Q: What surface does this binder cover on its target, an ABM domain-containing protein from Gonapodya prolifera?

Target: MVIRTVAVLKAKKEQAEEVGKILADGAKAVKLNEPGCIEYTLLQDKSDPAVFIFVEQWKDEAAVEAHRTAPHFIEMNKKLKGKMGGAPSIHRVEPKA

Starting binder: HRGRRLSRRERRRRRRRRRIRARLREYREMFEEYRGRPEEDPDKLWALLVQLSYLLAGAEDPEQKKEIKRLIRRVERALQ

The predicted pose of the binder on its target:
């Protein structure tokens, strides 16, 4: 069963541009290296540039587990150290309409 | 020896609960280790926070959710 996730991330305001670059590079790596990834779309809020949203679809739980432990994902998160304004808000979702 | 067997759905839920319990124990131990020597690896606290957020997103049991949220708040405070 496909797993749909929305992750909301808030950068520190002064770090927003650099965080955006780090996340964009990470998204490229996910799409390139993870066969279980169906969608991995990075969005930035138009009013608050420090707010980033990932819209994600994964083939199954094994794909999510592979993503969580992937070297490129771990490396991306190392680069984010000190630049984020709090815990990511991660939601497993289903279509409502 | 003819007792009622757990359904496939019930077995799946029990397995998920056990997996999350084991992972939460591991993450608690990691946090306590980082707090004991906090100055060396602040990037480990962010990585732990990310993993806890994934664990929370996949959790179904209300009590496990509460436990994960408590640890998230502790890690967030340590990151300040």
């Amino acid at each position: 069963m496909v797993i749909r996730t929305v992750a909301v991330l808030k950068a520190k305001k002064e770090q927003a541009e650099e965080v955006g670059k780090i996340l964009a590079d990470g998204a490229k790596a996910v799409k390139l290296n993870e066969p279980g990834c169906i969608e991995y779309t990075l969005l930035q809020d138009k009013s608050d540039p420090a707010v980033f949203i990932f819209v994600e679809q994964w083939k199954d739980e094994a794909a999510v587990e592979a993503h969580r432990t992937a070297p490129h994902f771990i490396e991306m998160n190392k680069k984010l150290k000190g630049k984020m304004g709090g815990a990511p808000s991660i939601h497993r979702v289903e279509p409502k309409a | 020896h003819r007792g009622r067997r757990l359904s496939r759905r019930e077995r799946r839920r029990r397995r998920r609960r056990r997996r999350i319990r084991a992972r939460l124990r591991e993450y608690r131990e990691m946090f306590e280790e980082y707090r004991g020597r906090p100055e060396e690896d602040p990037d480990k606290l962010w990585a732990l926070l990310v993993q806890l957020s994934y664990l929370l997103a996949g959790a179904e049991d209300p009590e496990q959710k509460k436990e994960i949220k408590r640890l998230i708040r502790r890690v967030e405070r340590a990151l300040q």

A: The 80-residue minibinder lies across a helical stretch, a loop and a strand, where hydrophobic side chains are bordered by charged ones. Its second helix makes most of the contacts. All structures and outcomes here come from computation, not measurement.

Q: In that helix, Trp46 hydrogen-bonds to target Asn77 and touches Leu80, Met84 and Pro88, while Gln51 hydrogen-bonds to target Arg68. How does predicted affinity respond to Trp46 to Phe plus Gln51 to Trp?

A: Predicted affinity falls, so the starting design remains the incumbent, the best so far. Phe46 keeps only target Leu80 and Met84, and Trp51 bonds to the backbone of Arg68 but no longer its side chain. These losses may explain the fall, though neighbouring contacts also shift and neither change is isolated.

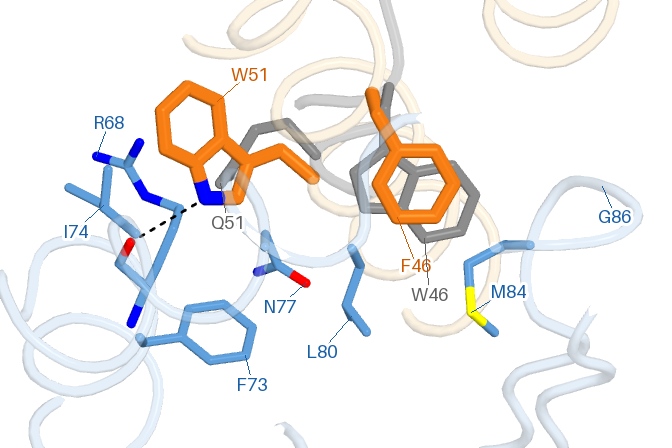
Trp46 to Phe and Gln51 to Trp near target Arg68, Asn77, Leu80 and Met84, with old side chains gray, new ones orange and target residues blue. Throughout, dashed lines are the polar contacts of just the one model drawn; a bond that most other predictions lack is treated as absent in the text.

Q: Also in helix 2, Pro42 grazes target Lys81, while Tyr54 hydrogen-bonds to target His67 and rests against Arg68, Phe73 and Ile90. Is the mutant with Pro42 to Glu and Tyr54 to Phe predicted to bind less well than the incumbent?

A: No, it is predicted to bind better, and both changes carry forward. Glu42 leans on target Lys81, and Phe54 keeps the ring's contacts without the hydrogen bond. An acid may suit the lysine, or the largely hydrophobic site may prefer a ring without a hydroxyl.

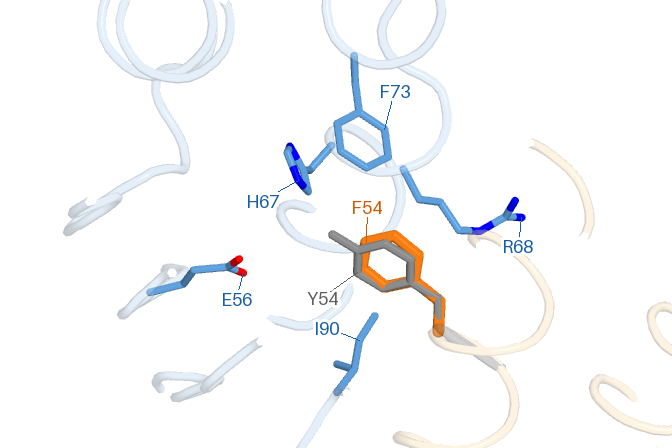
Tyr54 to Phe among target His67, Arg68, Phe73 and Ile90.

Q: Ala47, in helix 2, makes no lasting target contact. Does Ala47 to Met reduce the modelled hold?

A: No, the modelled hold becomes firmer, and Met47 joins the incumbent. It reaches target Phe73, Ile74 and Asn77, probably covering hydrophobic surface that alanine is too short to bury.

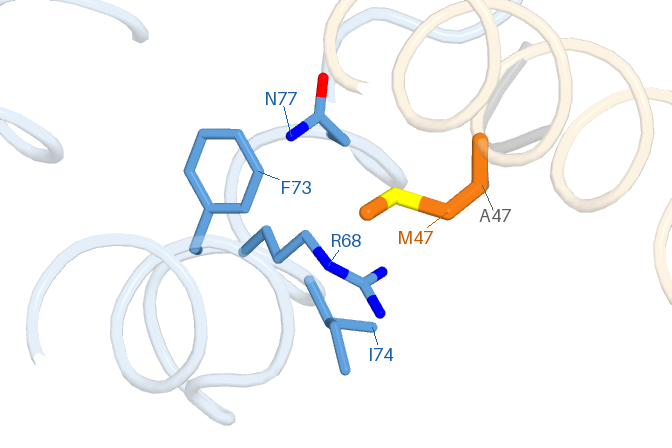
Ala47 to Met beside target Phe73, Ile74 and Asn77.

Q: Further along, binder Ala57 sits against Ile90 on the target's strand. What does Ala57 to Gly do to predicted affinity?

A: It falls. Gly57 only brushes target Ile90 and Arg92. Losing the methyl group likely costs packing, and glycine may also loosen the helix.

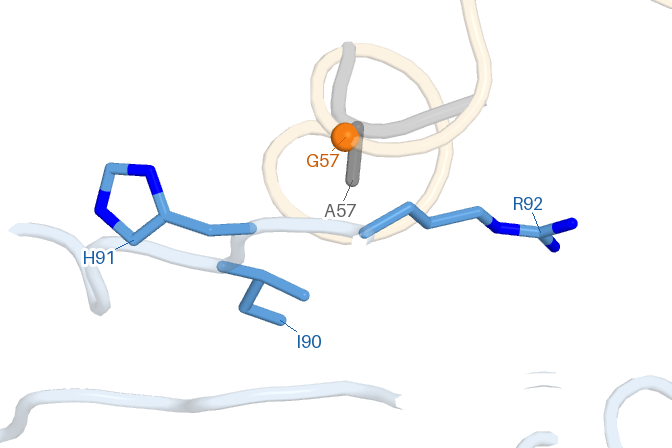
Ala57 to Gly near target Ile90, His91 and Arg92.

Q: Binder Glu42 touches target Lys81, and binder Gln51 bonds to both backbone and side chain of target Arg68. With Glu42 to Ser and Gln51 to Asn, is binding expected to be weaker?

A: No, it is expected to be about as strong, and a tie leaves the incumbent in place. Ser42 scarcely reaches Lys81, and Asn51 keeps only the bond to Arg68's side chain. The lost contacts appear dispensable.

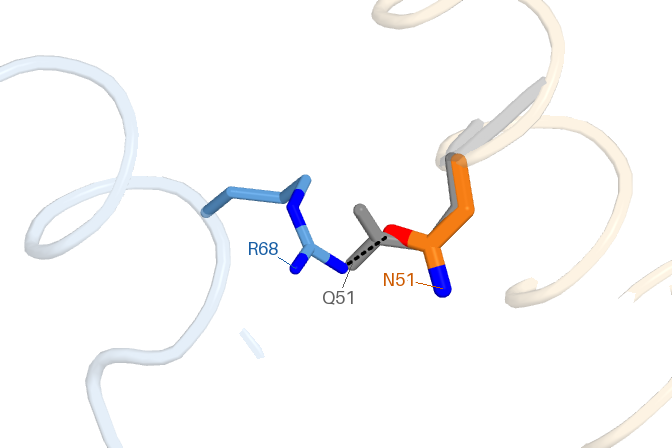
Gln51 to Asn beside target Arg68.

Q: Arg16, in helix 1, lies near the similarly charged target Arg92. Does Arg16 to Met loosen the predicted hold?

A: No, the predicted hold is essentially unaffected. Met16 has no stable target partner, and binder Met47 loses touch with target Ile74. Any relief from repulsion seems small or offset.

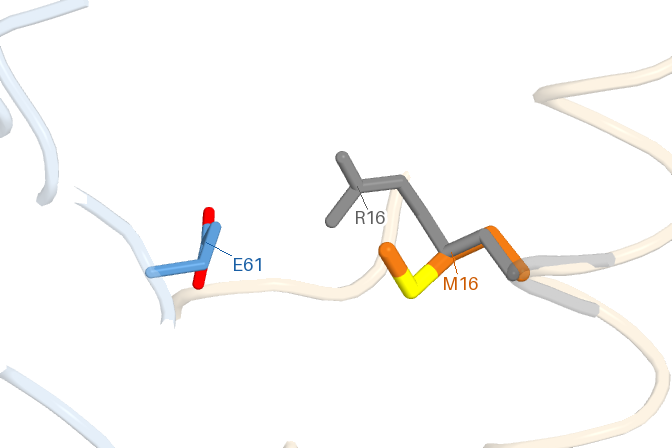
Arg16 to Met near target Glu61.

Q: Leu56, in helix 2, has no consistent contact with the target. Describe the effect of Leu56 to Asp on computed affinity.

A: Computed affinity holds steady. Asp56 does not engage the target either, which probably explains why a charge is tolerated here.

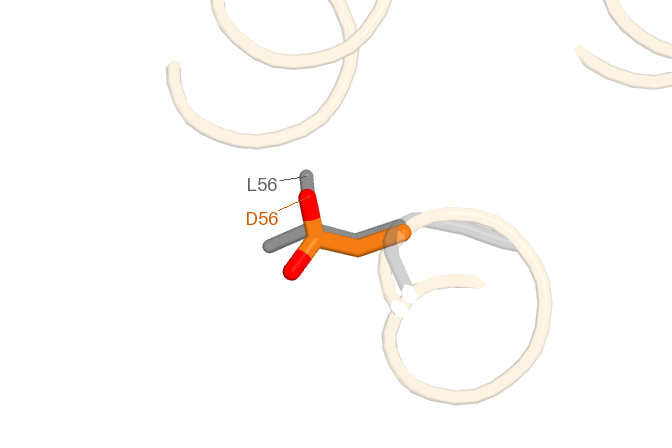
Leu56 to Asp, with no target residue close enough to draw.

Q: Val50, midway along helix 2, nestles against target Phe73 and Pro88. Is the Val50 to Thr mutant predicted to bind less well than the incumbent?

A: Yes, it is predicted to bind far less well. Yet Thr50 keeps both contacts and adds a hydrogen bond to target Asn77. Threonine has nearly valine's shape, so the likely cause is polarity: stripping water from a hydroxyl in a hydrophobic site can cost more than a hydrogen bond repays.

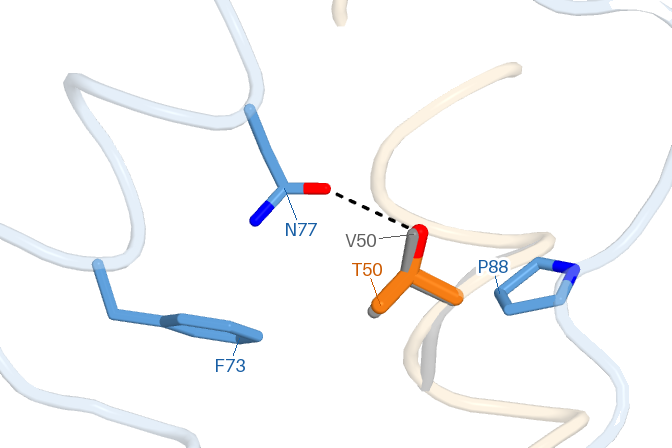
Val50 to Thr among target Phe73, Asn77 and Pro88.

Q: A turn later, binder Ser53 hydrogen-bonds to the backbone of target Pro88 and fits against Pro88 and Ile90. Does Ser53 to Asn reduce the modelled hold?

A: Yes, the modelled hold is reduced. Asn53 still touches both residues but loses the bond, and binder Glu76 loses its own to the backbone of target Ala87. The larger amide may crowd this spot.

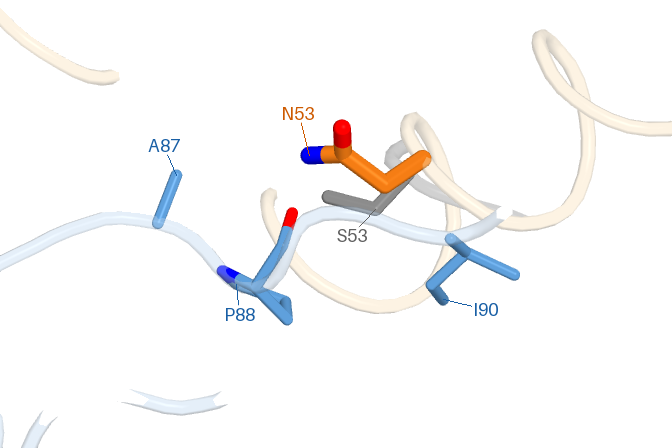
Ser53 to Asn beside target Ala87, Pro88 and Ile90.

Q: Leu49, in helix 2, rests on Ala87 in the target's loop. Where does Leu49 to Ala leave predicted affinity?

A: About level. Ala49 still meets target Ala87, and binder Trp46 and Glu76 now press against that residue too, perhaps making up for the lost bulk.

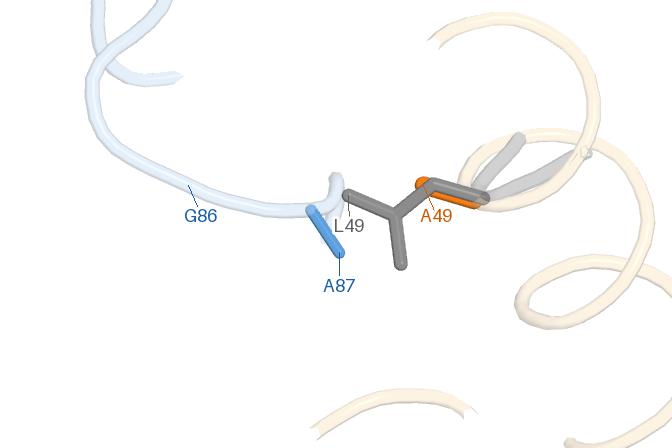
Leu49 to Ala near target Gly86 and Ala87.

Q: Glu76, in helix 3, hydrogen-bonds to the backbone of target Ala87. Is the Glu76 to Tyr mutant expected to bind less well?

A: No, it is expected to do about as well. Tyr76 bonds to the backbone of target Gly85 and lies against Gly86, apparently trading one loop contact for a comparable one.

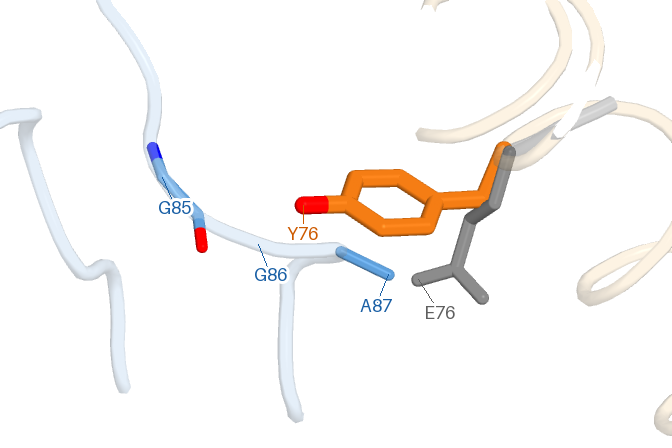
Glu76 to Tyr beside target Gly85, Gly86 and Ala87.

Q: Arg23, in helix 1, forms a salt bridge with target Glu65 and touches Arg68, while binder Met47 covers target Phe73, Ile74 and Asn77. Do Arg23 to Lys and Met47 to Asn weaken the predicted hold?

A: Yes, the predicted hold weakens. Lys23 keeps the salt bridge but no longer rests on Arg68, and Asn47 only skims Ile74 and Asn77. Given the earlier gain from methionine, its loss is the likelier cause, though Lys23 may contribute.

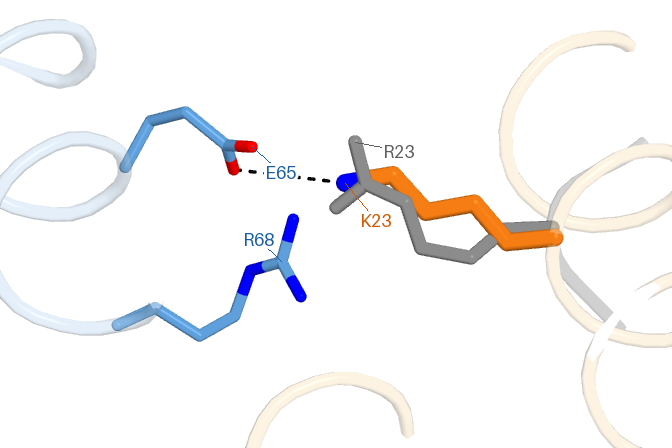
Arg23 to Lys near target Glu65 and Arg68.

Q: Binder Glu42 touches target Lys81, and binder Ser53 bonds to target Pro88. What happens to computed affinity with Glu42 to Asp and Ser53 to Ala?

A: Computed affinity stays much the same. Asp42 still meets Lys81, and Ala53 fits against target Pro88 and Ile90 without the hydrogen bond. This suggests that asparagine's difficulty at 53 is its size more than the missing bond.

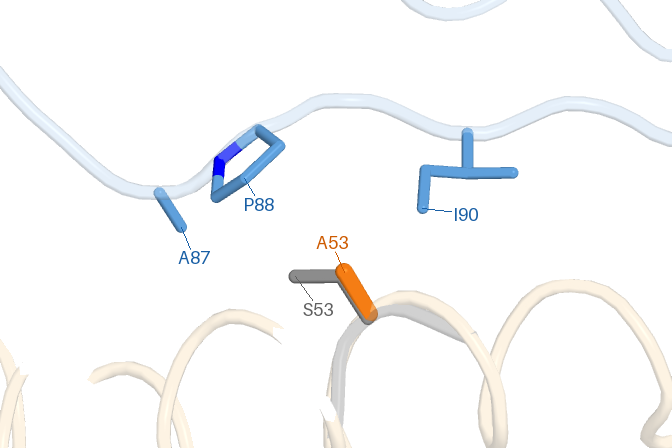
Ser53 to Ala beside target Ala87, Pro88 and Ile90.

Q: Binder Leu49 contacts target Ala87, and binder Gln51 hydrogen-bonds to target Arg68. Is the mutant with Leu49 to Ile and Gln51 to Asp predicted to bind less well?

A: No, predicted binding roughly matches the incumbent's. Ile49 retains the Ala87 contact, and Asp51 forms a salt bridge with Arg68, which plausibly stands in for glutamine's hydrogen bonds.

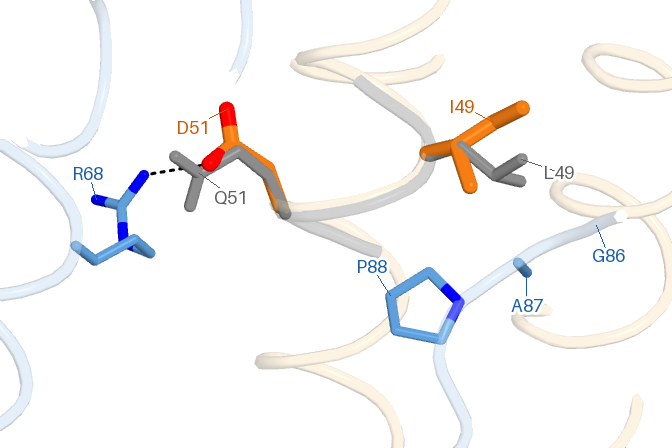
Leu49 to Ile and Gln51 to Asp near target Arg68, Ala87 and Pro88.

Q: Binder Phe54 touches target His67, Arg68, Phe73 and Ile90, while binder Glu76 bonds to target Ala87. Do Phe54 to Leu and Glu76 to Arg reduce the modelled hold?

A: No, the modelled hold hardly moves. Leu54 keeps only Phe73 and Ile90, and Arg76 just grazes Ala87. Covering that hydrophobic pair may matter more than having an aromatic ring.

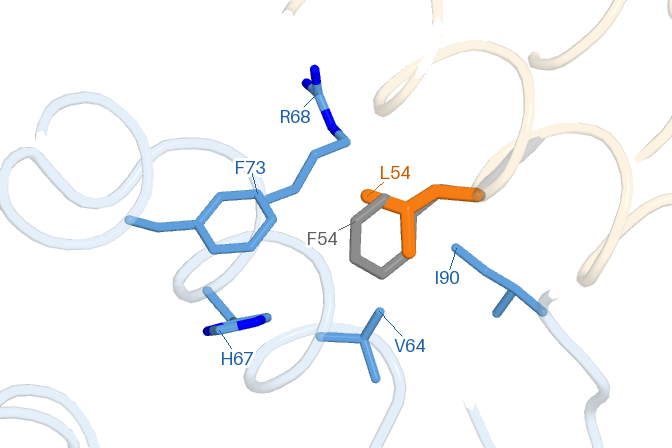
Phe54 to Leu among target His67, Arg68, Phe73 and Ile90.

Q: With binder Glu42 against target Lys81 and binder Ser53 bonded to target Pro88, how do Glu42 to Lys and Ser53 to Ala affect predicted affinity?

A: Predicted affinity holds steady. Lys42 makes no persistent target contact, and Ala53 again meets target Pro88 and Ile90. Tolerance of even a reversed charge at 42 hints that Phe54 supplies the gain in their paired change, though no mutant isolates it.

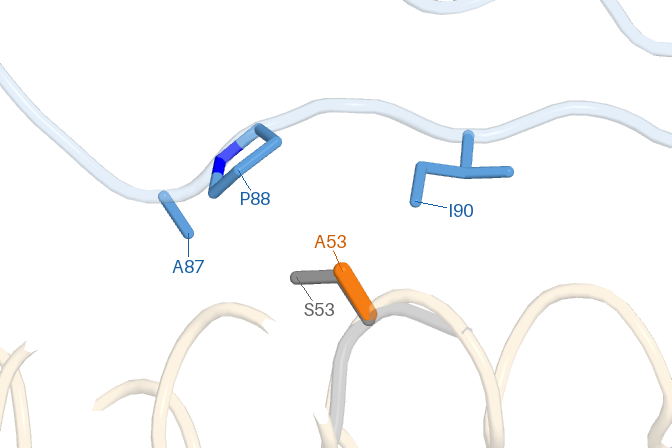
Ser53 to Ala near target Ala87, Pro88 and Ile90.

Q: Which design is best overall?

A: The one carrying Pro42 to Glu, Ala47 to Met and Tyr54 to Phe. It is predicted to bind far better than the start, with a confidently modelled interface.

Final binder: HRGRRLSRRERRRRRRRRRIRARLREYREMFEEYRGRPEEDEDKLWMLLVQLSFLLAGAEDPEQKKEIKRLIRRVERALQ

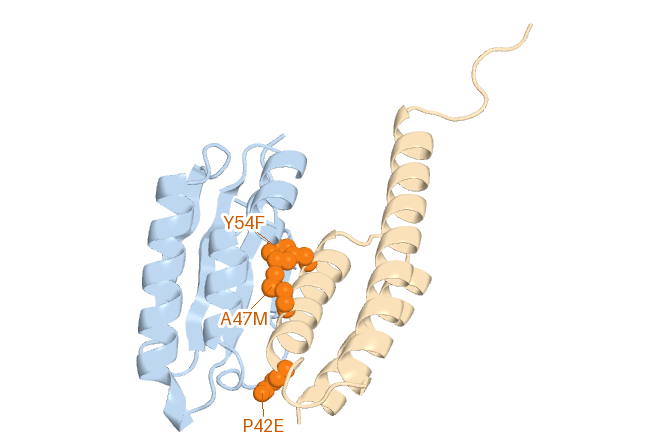
The final complex, with the target pale blue, the binder pale orange and side chains that differ from the start as orange spheres.

Q: What does this target want from a binder?

A: The predictions favor a hydrophobic face on helix 2, laid over target Phe73, Ile74, Pro88 and Ile90. On the binder, that means nonpolar valine at 50, a long hydrophobic side chain such as methionine at 47, phenylalanine or leucine at 54, small serine or alanine at 53, and alanine at 57. They also seem to favor tryptophan at 46 and a polar partner for target Arg68 at 51, though that evidence comes from paired changes. Binder positions 16, 42, 49, 56 and 76 tolerate the replacements tried.

They argue against glycine at 57, a bulkier residue at 53, probably a short polar one at 47, and above all a hydroxyl at 50, even one that gains a hydrogen bond.